Engineer: An arginine on an exposed strand, with a phenylalanine next door, marks this site on the RNA 2',3'-cyclic phosphodiesterase of a Spirochaetia bacterium.

Target sequence: MRLFYGVLFDAATKDNLYKVQDRLEPSLAKGTRTRRENLHLTMCFLGERDPSLVEPLASLLSQIPLSPLDLTFTHLGRFAKRDGDVIWAGVSHSEVLHELQHHLVSLLMREHIPVEDTSFQAHVTLFRRARCPQLVPVHPFGTKQCALALMHSHQEKGLLTYTPLETKFLQ

Starting 69-residue minibinder: MDDDYDNDDDDVIIVYIPGGEAIVYLKGEKYKIPEKLYELFYELYSDDDDDFEEFKEKLEKLIEEVASQ

Co-folded model of the target and the binder:
């Protein structure tokens, strides 16, 4: 099973991200738009894992302290790639978010679950395999409610689908 | 088809900051360059693999010139 931990957002936040996609899409020479239901912030990518790990991975969420997570989307960025860019929405610095990500990685290491040693760049993917000559400013907007979830990445009727297997609201 | 893993250490990471600067992460290092200058280099490459590698090389040279000032 392809698994990751991600931050999920309230409906109003997803609506605002969707409006950013609407503003940017006419400027793209190419690209695949992230579906509204797939908008999320990846905390830790786990890759392909044995299904027997789902229960232990879900139980790790109970070991994360409850801390309110308030994020503000302030800018756009891109990951430049050979086959087209990832265009994403970025957040202002959040100490709570980075502490949460660090704590999650520490729990995974303690449980001997290997994770890739990559820098954490907090982002919400808006388009993939994209080409956009000029990014635009974003009027800042904040989240109302965040949740941390263990997610299953799979194809459902030919559509990329992220299914929450376990969810912890951060309030 | 789409992959939920977007980050790669070898990728160029660009952050647009209101105020006319591009923040570029290249080979794990962070640099600031004028946004319009980045856009000029970005417009020169195509989707061809050779053009992407040339774009990366030109971007590295630009960063070296800015850093040497």

Analyst: Every structure and change in binding here is computed, not measured.

Engineer: Take Y5D with Y45W, both in binder loops. Claim: this variant and the starting design bind about equally. True or false?

Analyst: True, as predicted, so neither change stays. Position 5 still touches target F45 but trades a hydrogen bond to target E116 for like-charge proximity. Binder W45 loses contact with target R131, while binder S46 gains a hydrogen bond there, perhaps compensating.

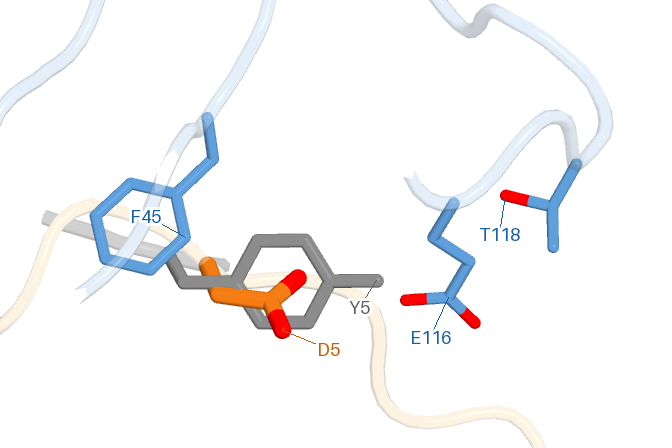
Y5D near target F45 and E116, with the old side chain gray, the new one orange and target residues blue. Here and below, any dashes link polar atoms that lie close in one sampled model; only those that persist from model to model count as bonds in the text.

Engineer: Is I13D, in the binder's first strand, an upgrade or a downgrade?

Analyst: A predicted downgrade. I13 rests against target F79, and the aspartate variant cannot be placed reliably. A charge probably suits that aromatic surface poorly.

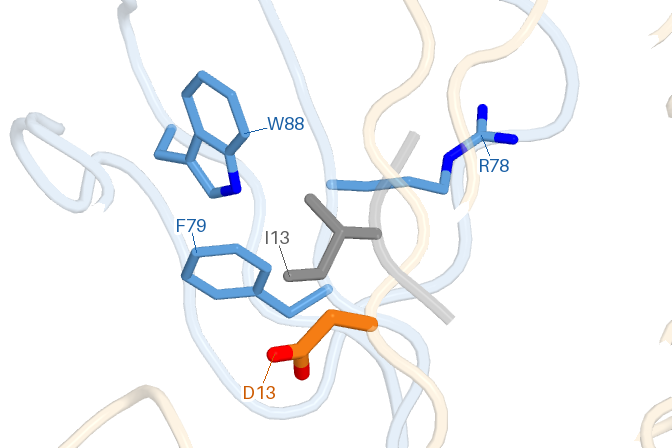
I13D beside target R78, F79 and W88.

Engineer: Is binding gained or reduced with the loop change N7L?

Analyst: Neither; predicted binding holds level. Leucine settles against target F79, which asparagine only grazes, but backbone hydrogen bonds to target R128 and K81 disappear, possibly cancelling the benefit.

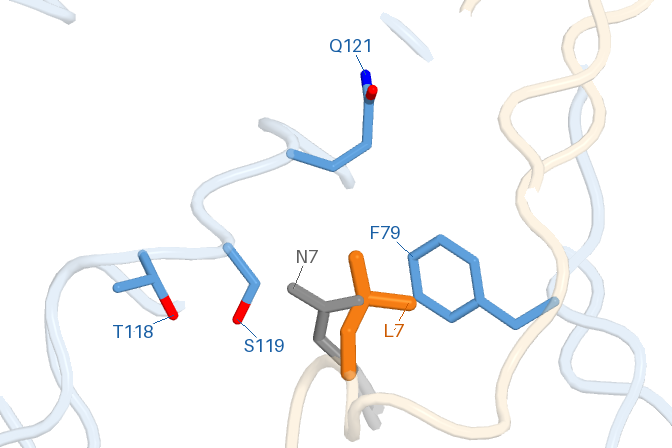
N7L near target F79, S119 and Q121.

Engineer: Is E43L in the first helix, together with Y45F, favourable?

Analyst: No, it is predicted to be unfavourable. Originally E43 brushes target R131 and P133, and Y45 leans on R131 with a backbone hydrogen bond. The variant has no dependable placement, and this pair alone cannot assign blame.

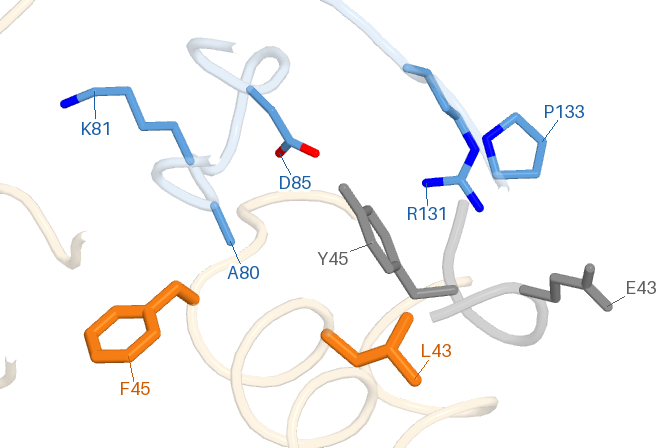
E43L and Y45F with target D85, R131 and P133.

Engineer: Claim: the loop variant D4N matches the best design so far. True?

Analyst: True, by prediction. Asparagine keeps contact with target F45 but gives up the salt bridge to target R2 and the hydrogen bond to target S153. Those links seem dispensable at this position.

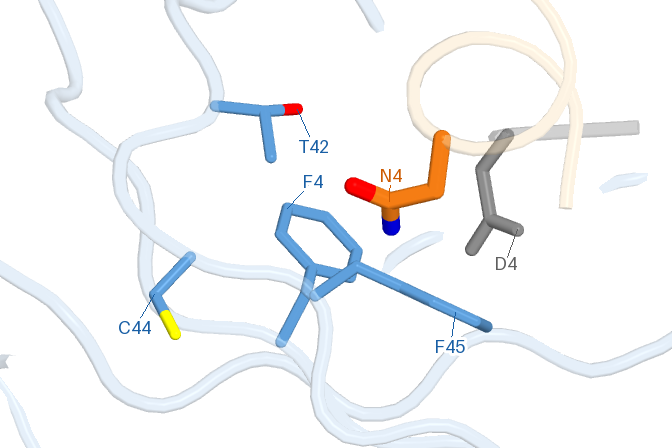
D4N near target F4, C44 and F45.

Engineer: Does I13V rank as an upgrade or a downgrade?

Analyst: Neither; a predicted sideways move. The shorter valine only skims target R78 and F79, so isoleucine's full reach appears unnecessary.

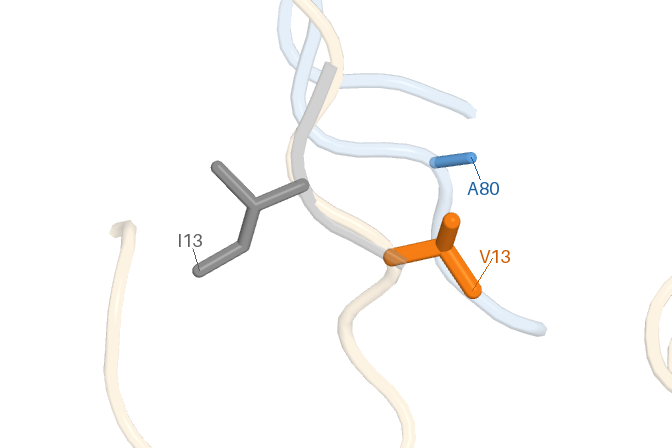
I13V near target A80.

Engineer: Does E43Y gain binding or reduce it?

Analyst: It reduces predicted binding, leaving the binder's position uncertain. Glutamate hardly touches target R131 and P133, so direct contacts explain little, though its charge may complement the arginine.

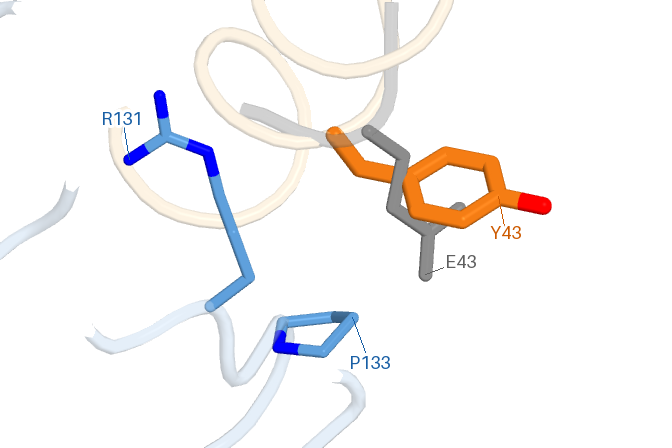
E43Y beside target R131 and P133.

Engineer: Would I13L be a favourable change?

Analyst: Neutral in the prediction, although the strand slips by one residue. L13 pairs its backbone with target A80, binder I14 takes over target F79, and binder V15 pairs with target R78, leaving target W88. Isoleucine stays.

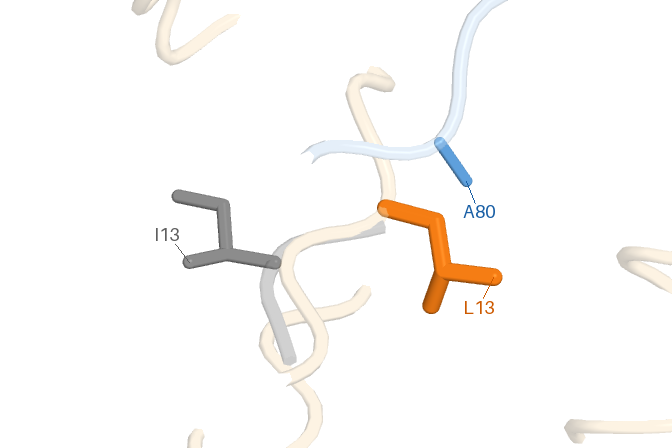
I13L near target A80.

Engineer: Claim: E43L alone binds about as well as the best design so far. True or false?

Analyst: False; it is predicted to bind worse. Light contact with target R131 and P133 again gives way to an uncertain placement. Leucine and tyrosine both remove the acid, suggesting that charge matters here. This change could also account for the setback alongside Y45F.

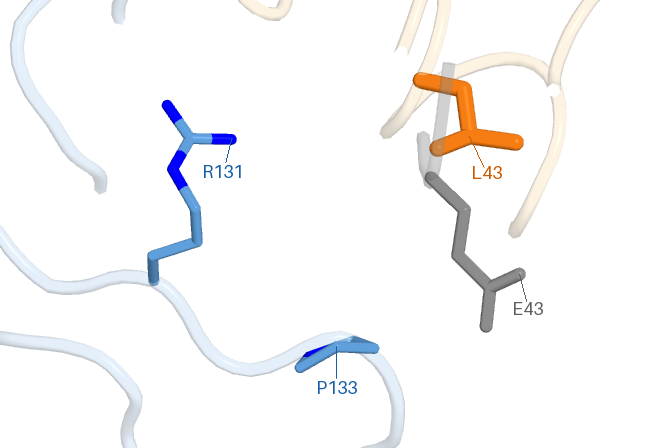
E43L beside target R131 and P133.

Engineer: Y5D with the strand change I14V: upgrade or downgrade?

Analyst: A predicted upgrade, and both carry forward. D5 again touches target F45 and sits near target E116. V14 preserves backbone pairing and side-chain contact with target R78, whose hydrogen bond passes from binder Y42 to Y16. The smaller valine may allow that rearrangement, but neither change is isolated.

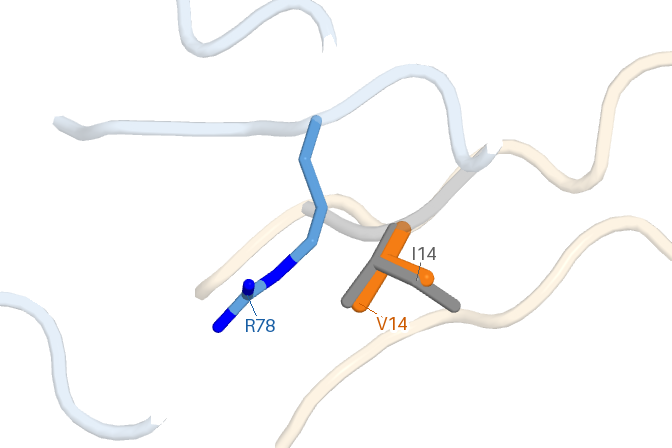
I14V beside target R78.

Engineer: On that design, is binding gained or reduced with N7P?

Analyst: Gained, by a large predicted margin, so proline stays. Position 7 touches target F79 before and after, but the preceding loop rearranges: binder D2 makes backbone hydrogen bonds to target R128 and Y162, and binder D3 bonds to target S153. Proline restricts the backbone and may hold a useful loop shape, which could explain why leucine brought no gain earlier.

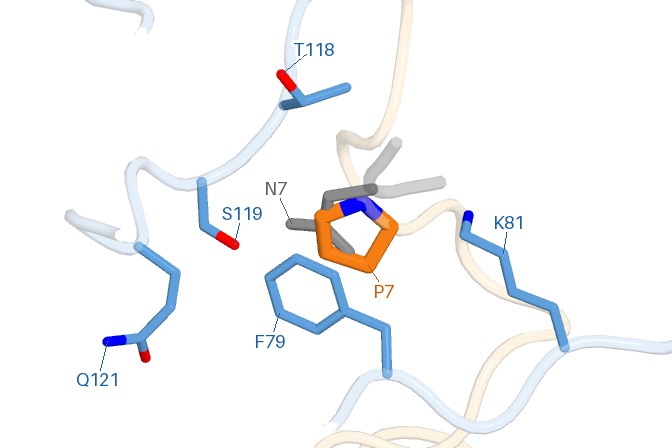
N7P near target F79, K81 and Q121.

Engineer: Is the neighbouring D6S favourable?

Analyst: Yes, favourable as modelled, and it joins the best design so far. Aspartate and serine make the same backbone hydrogen bond to target K81, so the contacts don't explain the gain.

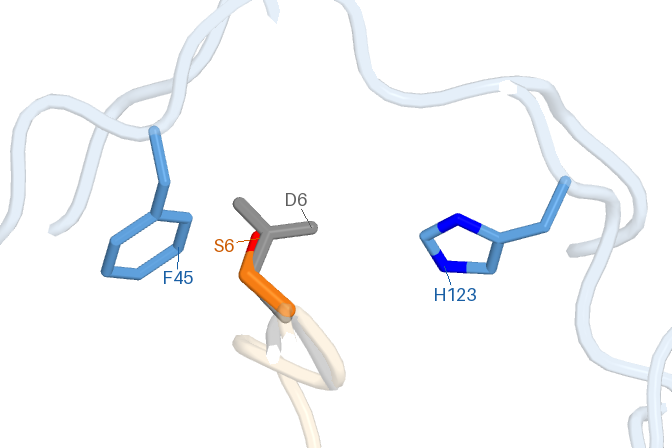
D6S near target F45 and H123.

Engineer: Claim: Y38F, in the first helix, leaves binding about the same. True or false?

Analyst: True, the predictions are similar, and tyrosine remains. Phenylalanine largely withdraws from target R78, while binder Y42 regains contact and a hydrogen bond there, perhaps filling in.

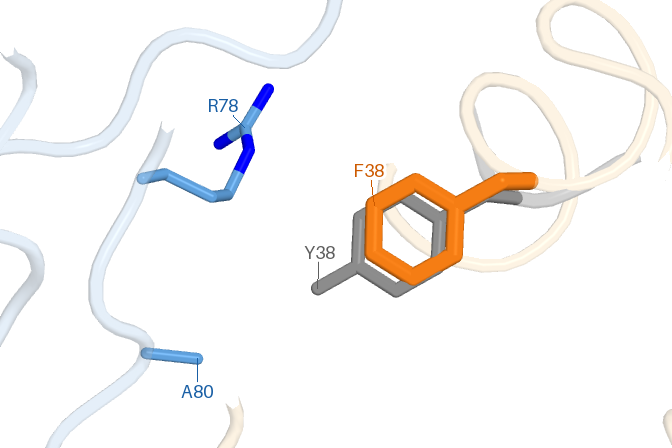
Y38F near target R78 and A80.

Engineer: Is Y42R, further along that helix, an upgrade or a downgrade?

Analyst: An upgrade in predicted binding, and it is kept. Tyrosine's hydrogen bond to target D85 and its packing there give way to a backbone hydrogen bond with target R131, despite the like charges. Binder D10 and E39 gain salt bridges to target R82 and R78, respectively, so the benefit may be indirect.

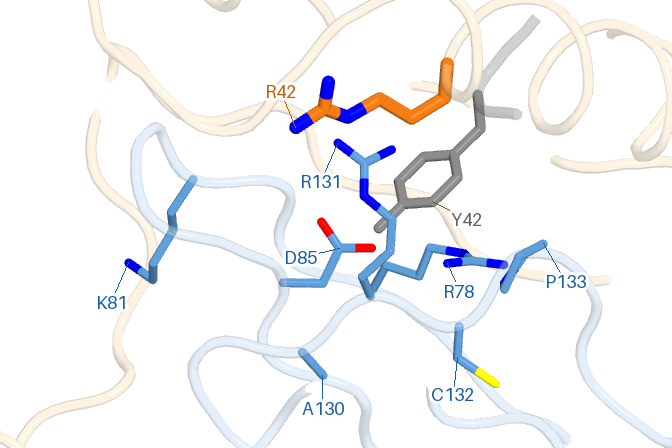
Y42R among target R78, D85, R131 and P133.

Engineer: Does the strand change V12E gain or reduce binding?

Analyst: Predicted binding falls sharply. V12 pairs its backbone with target A80, whereas the glutamate variant finds no convincing position. Valine favours strand geometry, and a charge here may disrupt the pairing.

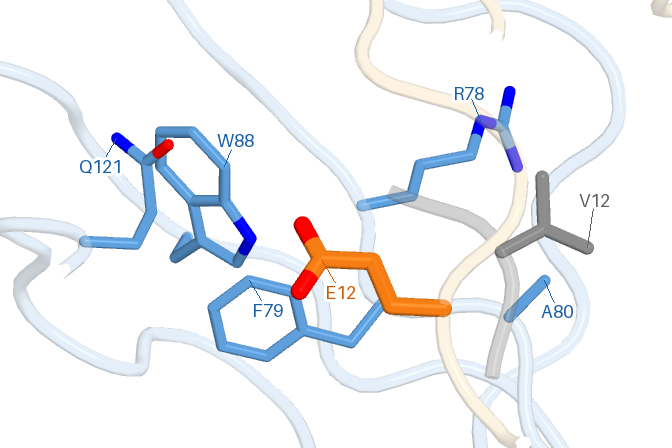
V12E near target R78, F79 and A80.

Engineer: Is Y45W favourable on its own?

Analyst: No, unfavourable in this prediction. The backbone hydrogen bond to target R131 survives, but binder D47 leaves target D83 and G84, and binder D48 loses its backbone pairing with target R82. The larger ring may displace this loop. Its earlier neutral showing came alongside Y5D in a different design, so context may matter.

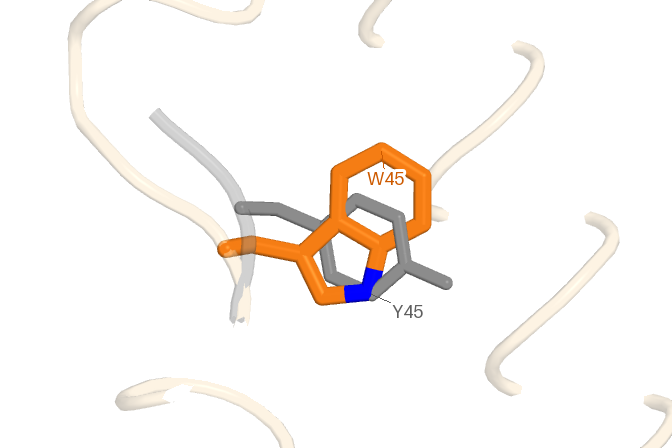
Y45W, with no target residue close enough to draw.

Engineer: Which design is best overall?

Analyst: The one carrying Y5D, D6S, N7P, I14V and Y42R. It is predicted to bind far better than the start, with a confidently modelled interface.

Its sequence: MDDDDSPDDDDVIVVYIPGGEAIVYLKGEKYKIPEKLYELFRELYSDDDDDFEEFKEKLEKLIEEVASQ

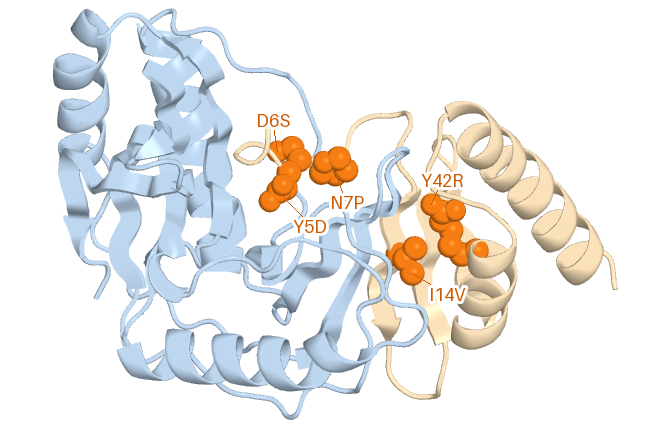
The final complex, with the target pale blue, the binder pale orange and the changed side chains as orange spheres.

Engineer: What does this target want from a binder?

Analyst: The predictions favour a strand whose backbone at V12, V14 and Y16 pairs with target A80, R78 and L76. Hydrophobic side chains at binder 13 and 15 meet target F79 and W88, with isoleucine, valine or leucine all tolerated at 13. Before that strand, they favour proline at 7 and serine at 6.

Around this core, acids answer the target's positive charges: binder D2, D3 and D5 meet target R129, R2 and R128, binder E39 and E43 meet target R78 and R131, and binder D49 and E53 meet target R82. Yet binder 42 fares better as arginine than tyrosine.

The predictions argue against acids at binder 12 or 13, leucine or tyrosine in place of E43, and tryptophan at 45 once the other changes are in place.